# Editing an antibody Fv against IscX

The target was the Fe-S assembly protein IscX: MSLFWDDTYEIAAALIQSHPEQDPLEVPFTTLHKWITELAEFDDDPNSASEAKLEAIQMAWYEEATG

The starting Fv, with its heavy chain (HC) and light chain (LC) each numbered sequentially: VH: EVQLVESGGGLVQPGGSLRLSCAASGFTISSAEMNWVRQAPGKGLEWVGEISLESVRGTTHYAESVKGRFTISRDDSKNSLYLQMNSLKTEDTAVYYCARAKFDYYGDGSLHYLMDPWGQGTTVTVSS VL: DIVMTQTPLSLSVTPGQPASISCKSSQSLLFLEDFSLLNWVLQKPGQSPQRLIYEASNRDSGVPDRFSGSGSGTDFTLKISRVEAEDVGVYYCMQGLGWPTFGQGTKLEIK

Modelled complex:
Amino acid sequence: MSLFWDDTYEIAAALIQSHPEQDPLEVPFTTLHKWITELAEFDDDPNSASEAKLEAIQMAWYEEATG
Amino acid sequence: EVQLVESGGGLVQPGGSLRLSCAASGFTISSAEMNWVRQAPGKGLEWVGEISLESVRGTTHYAESVKGRFTISRDDSKNSLYLQMNSLKTEDTAVYYCARAKFDYYGDGSLHYLMDPWGQGTTVTVSS
Amino acid sequence: DIVMTQTPLSLSVTPGQPASISCKSSQSLLFLEDFSLLNWVLQKPGQSPQRLIYEASNRDSGVPDRFSGSGSGTDFTLKISRVEAEDVGVYYCMQGLGWPTFGQGTKLEIK
């Protein structure tokens, strides 16, 4: 049940559950980064984010939330 | 070397429109999060809105005070940021700055949210 | 929105004396249990804003070491150990965790 930075779709699913009313594209990357590291299942190095990983997660979150 | 230059300010009547420009040099504007910040005469700084990186679809976000009236865009061929202001009100009177915000990691994994540089500002006066 | 509150709003200092400015946020700016997303910005008379301090305590390039930032979470302080004439202007704290918001500003004057 652990989540790591490369678990893009699993993190997106967790964000939908924890922030069901949030428009994913209205979230600054600093806030997104913080929210991901605060997920109960998150078990990766909090400092190992990158713009590419955050972007992929945000887009996956957007696609799951709208589709 | 990195520089931002605003232009397009002026006098406009309430209900009017104005478009501000911000020309960037020393970096590629589409690879950075770009912001507009304003300062009313004798007042503090107020964030107006931003446009995200092109890689994150270039989405825009606005302060509640301007939402629905202002539109941020960029033109990559001119390396420029724009603020289209419609339905202007007297409380929109301010100096308008563009500023780069950078989502930056150093080799040690550190994250730095930077608002640097700032432009020189362009003045908008909304008056009858 | 994250509300930033500065005190004092105005400060008059004899040259060579210290100055201290407080900034409080309505919610914690602590990021990754490591550092706070708090910047200090100076606007000198007739100039655009310029960054002084990032991550609460790190001086930007070219900022004299008489400036120091401290604090974490919700309470932050900017100190100038020995105020000089070039230090006059308005000092703002700004948070970078959410959409940016600024303190009201602290005007520093020489008396």

All structures and binding outcomes here were predicted by computation, and none was measured.

## 1. HC T59I

HC Thr59, in CDR-H2, rested against target Leu25. Following T59I, the binder was predicted to hold the target about as tightly as the starting design, which remained the reference.

Isoleucine kept the Leu25 contact, suggesting that the threonine hydroxyl was dispensable. Nearby, HC Ser55 lost its hydrogen bond to target Glu55 and HC Arg57 left target Tyr62, at no evident net cost.

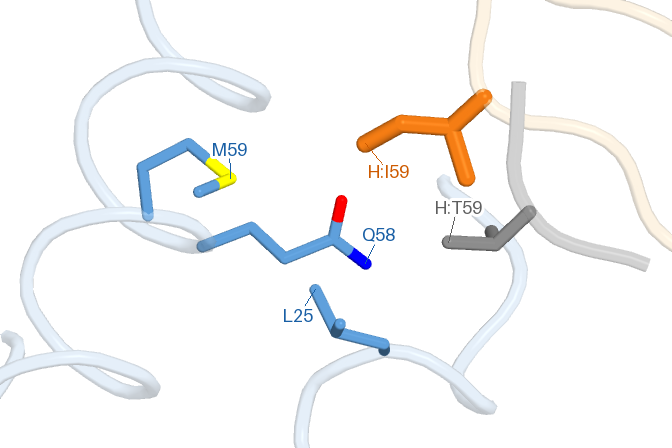
HC T59I beside target Leu25, Gln58 and Met59, with the old side chain in gray, the new one in orange and target residues in blue. Only one of the repeated predictions is pictured each time, with dashes for its possible hydrogen bonds; the discussion ignores those that don't recur across predictions.

## 2. LC L97Y

LC Leu97, in CDR-L3, lay against target Thr30 and Lys34, while its backbone hydrogen-bonded to target Thr30 and Thr31. With L97Y, the modelled binder appeared to bind less tightly, and the edit was dropped.

The variant could not be placed reliably, so its contacts were unknown. A larger, rigid ring may have fitted poorly where the loop's backbone approached the target helix so closely.

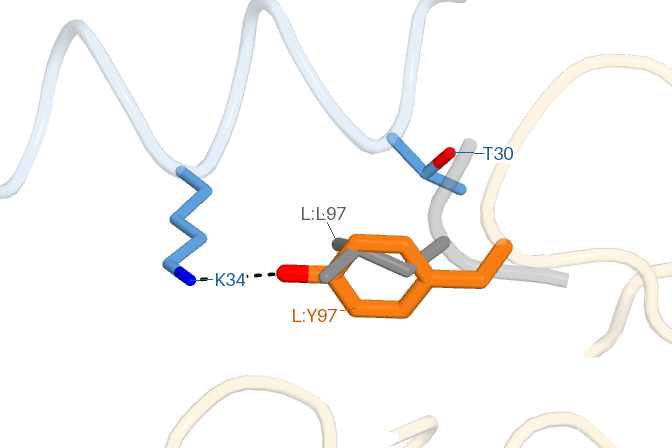
LC L97Y with target Thr30 and Lys34.

## 3. HC S55E/V56Y

In CDR-H2, HC Ser55 hydrogen-bonded to target Glu55. HC Val56 touched target Phe29 and Glu55 and bonded to the latter through its backbone. S55E/V56Y rendered the binder neither more nor less potent in predicted binding, so the reference stood.

The new glutamate only grazed target Glu55, which carried the same charge. The tyrosine kept valine's packing partners, lost the backbone bond and gained a hydrogen bond to target Glu51. Gains and losses may have cancelled, but neither edit was tested alone.

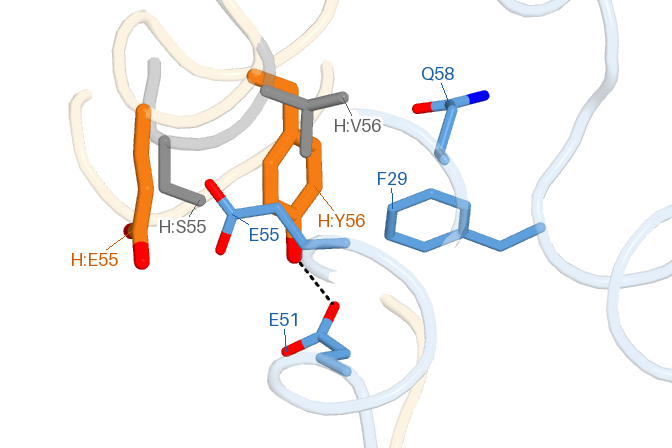
HC S55E/V56Y with target Phe29, Glu51, Glu55 and Gln58.

## 4. LC W99I

LC Trp99, in CDR-L3, covered the target loop residues Glu26, Val27 and Pro28 and hydrogen-bonded to the Glu26 backbone. The main point about W99I was that it weakened the predicted interaction, and it was not kept.

No dependable pose emerged. Isoleucine is hydrophobic but lacks the indole's broad face and NH donor, so hydrophobicity alone was probably insufficient here.

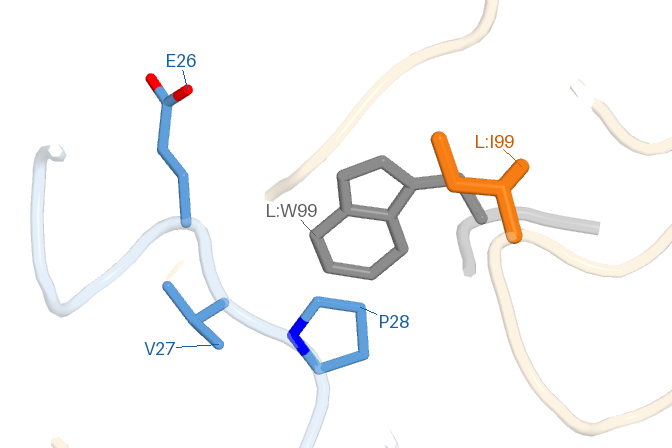
LC W99I with target Glu26, Val27 and Pro28.

## 5. HC Y105M

HC Tyr105, in CDR-H3, hydrogen-bonded to target His33 and sat against both it and target Ala49. Following Y105M, the binder was expected to bind less tightly, so tyrosine stayed.

The variant's placement was uncertain. Methionine is a poor hydrogen-bonding partner, which made the loss of a polar group a plausible cause.

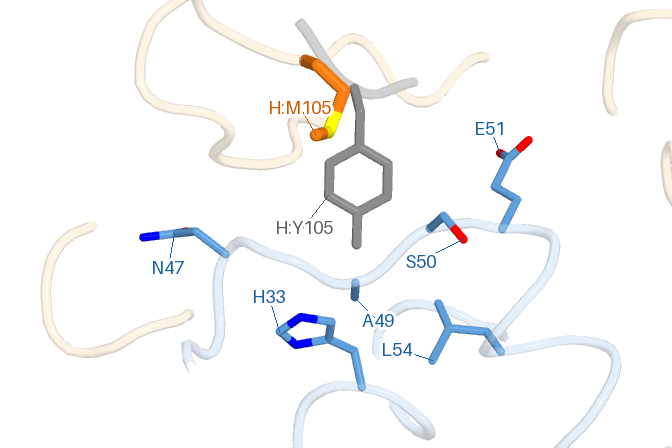
HC Y105M with target His33, Asn47, Ala49, Ser50, Glu51 and Leu54.

## 6. LC W99S

This design put serine in place of LC Trp99, whose ring spanned target Glu26 to Pro28. With W99S, the binder appeared to bind less tightly in the prediction, and tryptophan was retained.

Again the model gave no trustworthy pose. Serine can donate a hydrogen bond but covers very little surface. Since neither a small polar residue nor an aliphatic one replaced tryptophan, the large ring itself probably mattered.

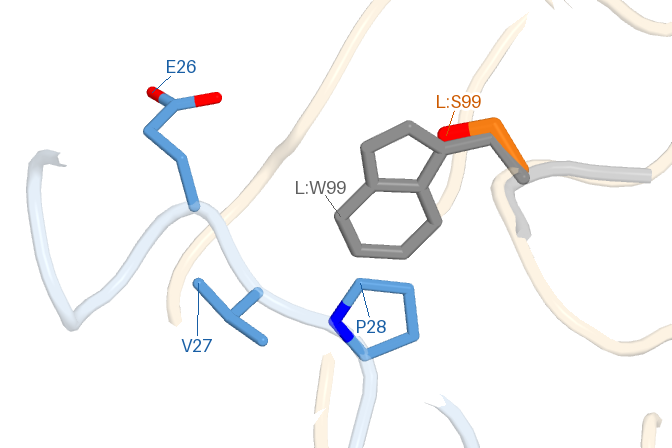
LC W99S laid onto the earlier design's pose, with target Glu26, Val27 and Pro28.

## 7. HC V56I/LC G96W

HC Val56 contacted target Phe29 and Glu55, and LC Gly96, in CDR-L3, made a backbone hydrogen bond to target Thr30. Together, V56I/G96W left predicted binding about as strong as before, and neither edit was carried forward.

Isoleucine reached target Met59 as well but lost valine's backbone bond to Glu55. Tryptophan preserved the bond to Thr30, and HC Tyr113 gained one to target His33. LC position 96 seemed to tolerate bulk, perhaps because it engaged the target through its main chain.

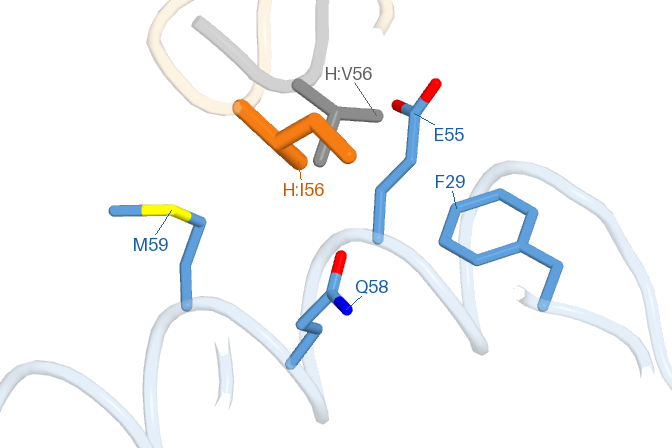
HC V56I with target Phe29, Glu55, Gln58 and Met59.

## 8. LC L32I

LC Leu32, in CDR-L1, nestled against target His33, Thr37 and Pro46. The thing to know about L32I was that it strengthened the computed interaction. This design became the reference.

Isoleucine touched the same residues. Elsewhere, HC Arg57 lost its packing against target Met59 and Tyr62, and HC Thr59 left target Leu25. Branching closer to the backbone may have suited the loop, but the contacts did not explain the gain.

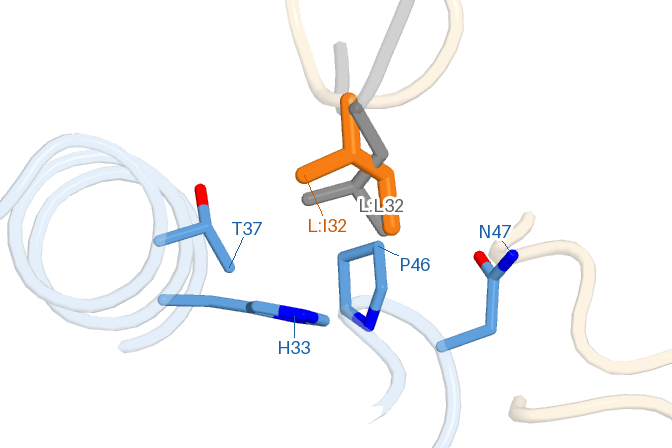
LC L32I with target His33, Thr37, Pro46 and Asn47.

## 9. HC R57K/LC L37D

HC Arg57, in CDR-H2, now only brushed target Glu55 and Met59, while LC Leu37, in CDR-L1, leaned on target Thr30. Following R57K/L37D, the binder was predicted to bind far less tightly, and both edits were discarded.

Neither new residue could be located with confidence. Lysine preserved a positive charge, whereas aspartate brought a charge to a packing site, where shedding its water could be costly. That made L37D the likelier cause on chemical grounds, although the edits were never separated.

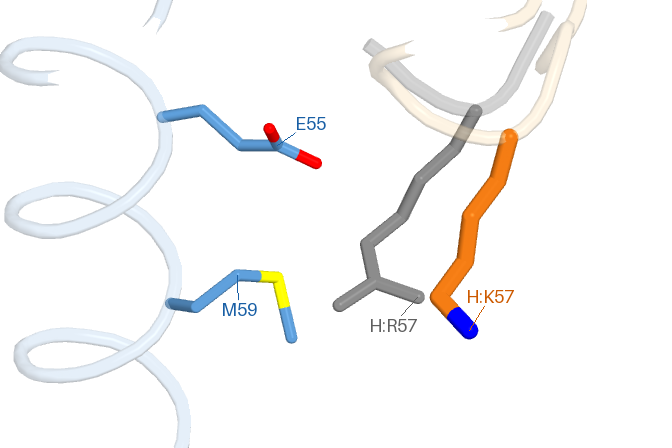
HC R57K laid onto the earlier design's pose, with target Glu55 and Met59.

## 10. HC S52R

HC Ser52, in CDR-H2, had no consistent contact with the target. With S52R, the modelled binder appeared to bind far more tightly. The edit joined LC L32I in the new reference.

Arginine hydrogen-bonded to the backbone of target Val27, lay against target Phe29 and bonded to target Gln58. Its length probably bridged a gap that serine could not, tying the binder to both a loop and a helix. None of these partners was acidic, so reach and hydrogen bonding were a likelier explanation than charge pairing.

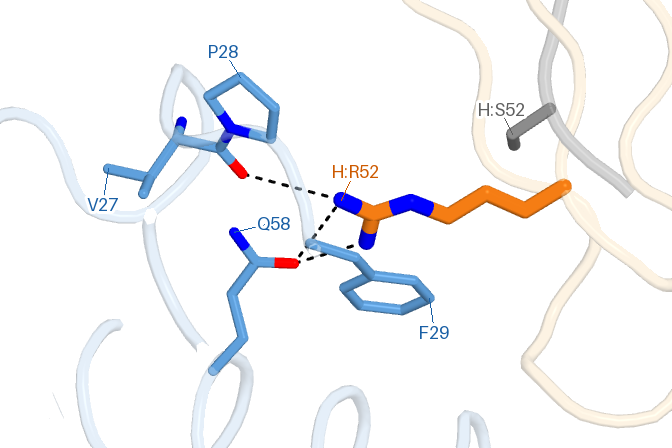
HC S52R with target Val27, Pro28, Phe29 and Gln58.

## 11. LC E33D/G96L

LC Glu33, in CDR-L1, hydrogen-bonded to target Asn47, and the backbone of LC Gly96 bonded to target Thr30. E33D/G96L rendered the binder more potent in predicted binding, and both edits entered the reference.

The shorter aspartate made no lasting target contact, while leucine kept the backbone bond. HC Val56 gained packing against target Phe29, the LC Ser28 backbone bonded to target Lys34, and a close approach of like charges between HC Glu33 and target Glu51 disappeared. However, LC Phe31 left target Lys34 and LC Ile32 left target Thr37. The benefit may have come from the interface resettling, and neither edit could be credited alone.

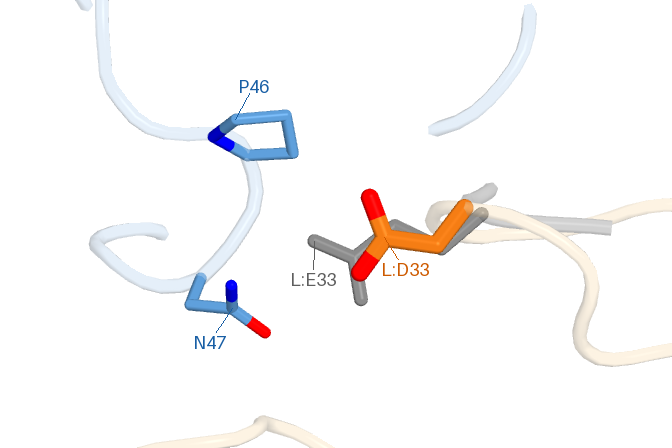
LC E33D with target Pro46 and Asn47.

## 12. HC F103K/S110L

In CDR-H3, HC Phe103 sat among target Phe29, Thr30, Glu51 and Leu54, while HC Ser110 scarcely reached target Asn47. The effect of F103K/S110L was to weaken the predicted interaction, so the reference was unchanged.

Lysine retained only the Glu51 contact, and leucine stayed as peripheral as serine. HC Glu33 again approached target Glu51, HC Arg57 left target Met59, and HC His61 and Tyr105 lost bonds to the target backbone at Leu25 and Ala49, respectively. LC Ile32 did regain target Thr37. Loss of aromatic packing was the most plausible cause, though F103K was not tested alone.

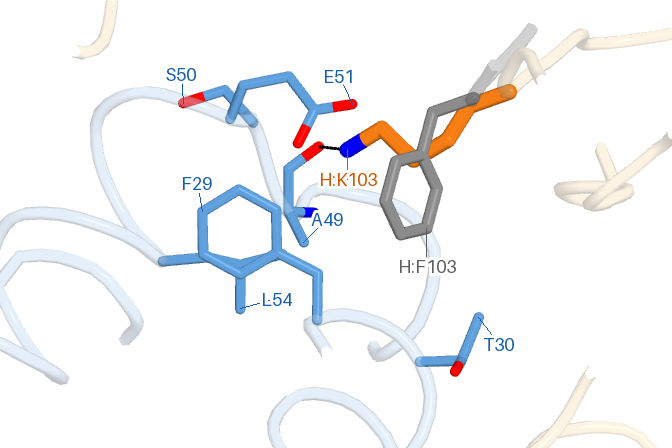
HC F103K with target Phe29, Thr30, Ala49, Ser50, Glu51 and Leu54.

## 13. HC L111V

HC Leu111, in CDR-H3, touched target Asn47 and bonded to it through its own backbone. Following L111V, the binder was expected to bind about as tightly as the reference, and leucine stayed.

Valine kept those interactions and added target His33, while LC Ile32 regained target Thr37. In exchange, HC Arg57 left target Met59, HC Phe103 left target Leu54, and HC Tyr105 lost its bond to the target Asn47 backbone. These shifts apparently balanced out.

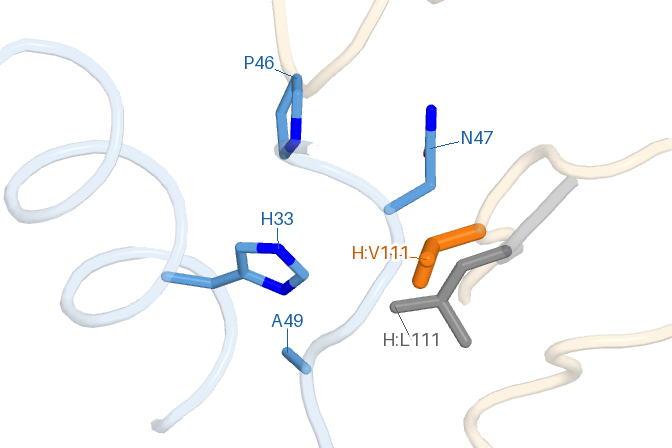
HC L111V with target His33, Pro46, Asn47 and Ala49.

## 14. HC Y105Q

In the current reference, HC Tyr105 hydrogen-bonded to the backbone of target Asn47 and Ala49. With Y105Q, the modelled binder appeared to bind about as tightly, and the edit was not adopted.

Glutamine kept the bond to Asn47, though not to Ala49. Its amide seemed an adequate substitute for the hydroxyl, implying that the ring was not essential in this setting.

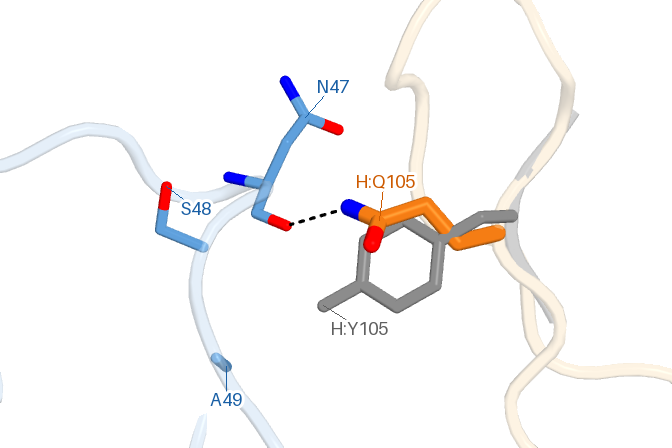
HC Y105Q with target Asn47, Ser48 and Ala49.

## 15. HC Y105R

This design put arginine in place of HC Tyr105, the partner of the target backbone at Asn47 and Ala49. Y105R rendered predicted binding neither clearly stronger nor weaker, so tyrosine remained.

Arginine bonded to the same backbone sites. Tyrosine, glutamine and arginine can all donate side-chain hydrogen bonds and methionine cannot, which suggested a need for a donor. Methionine, however, had been tested in the starting design, where this position had different contacts.

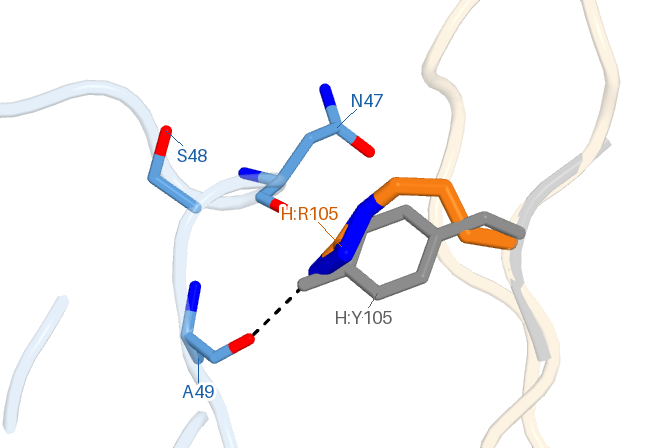
HC Y105R with target Asn47, Ser48 and Ala49.

## What the predictions favored

The best design carried HC S52R and LC L32I/E33D/G96L. It had a confidently modelled interface and was predicted to bind far more tightly than the start.

Its sequence was: VH: EVQLVESGGGLVQPGGSLRLSCAASGFTISSAEMNWVRQAPGKGLEWVGEIRLESVRGTTHYAESVKGRFTISRDDSKNSLYLQMNSLKTEDTAVYYCARAKFDYYGDGSLHYLMDPWGQGTTVTVSS VL: DIVMTQTPLSLSVTPGQPASISCKSSQSLLFIDDFSLLNWVLQKPGQSPQRLIYEASNRDSGVPDRFSGSGSGTDFTLKISRVEAEDVGVYYCMQLLGWPTFGQGTKLEIK

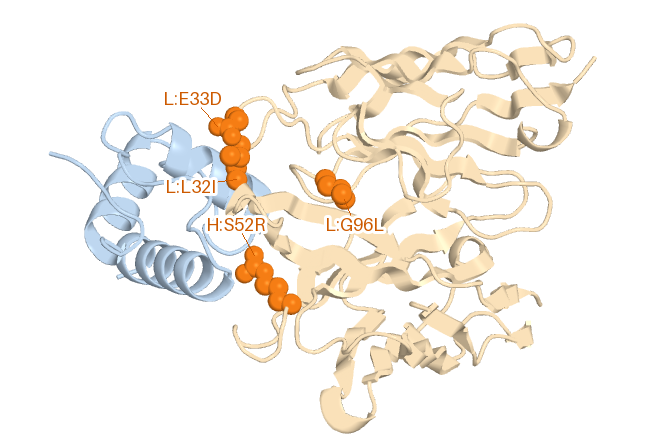
The whole final complex, with the target in pale blue, the binder in pale orange and side chains that differ from the start as orange spheres.

The predictions favored a binder that surrounded target Phe29 and Thr30 and hydrogen-bonded to the exposed backbone of nearby loops. The clearest gain came from a long donor, arginine, at HC 52. Packing appeared to rest on a broad aromatic ring at LC 99, leucine at LC 97 and isoleucine rather than leucine at LC 32. Paired edits suggested, less firmly, that HC Phe103 and LC Leu37 should stay hydrophobic.

HC 105 seemed to need a hydrogen-bond donor able to reach the target loop around Asn47. LC 96, which bonded through its backbone, accepted larger residues, and HC 56, 59 and 111 tolerated the substitutions tried. The predictions argued against shrinking LC Trp99, placing tyrosine at LC 97 or methionine at HC 105, and probably against introducing charge at the positions that packed against target Thr30.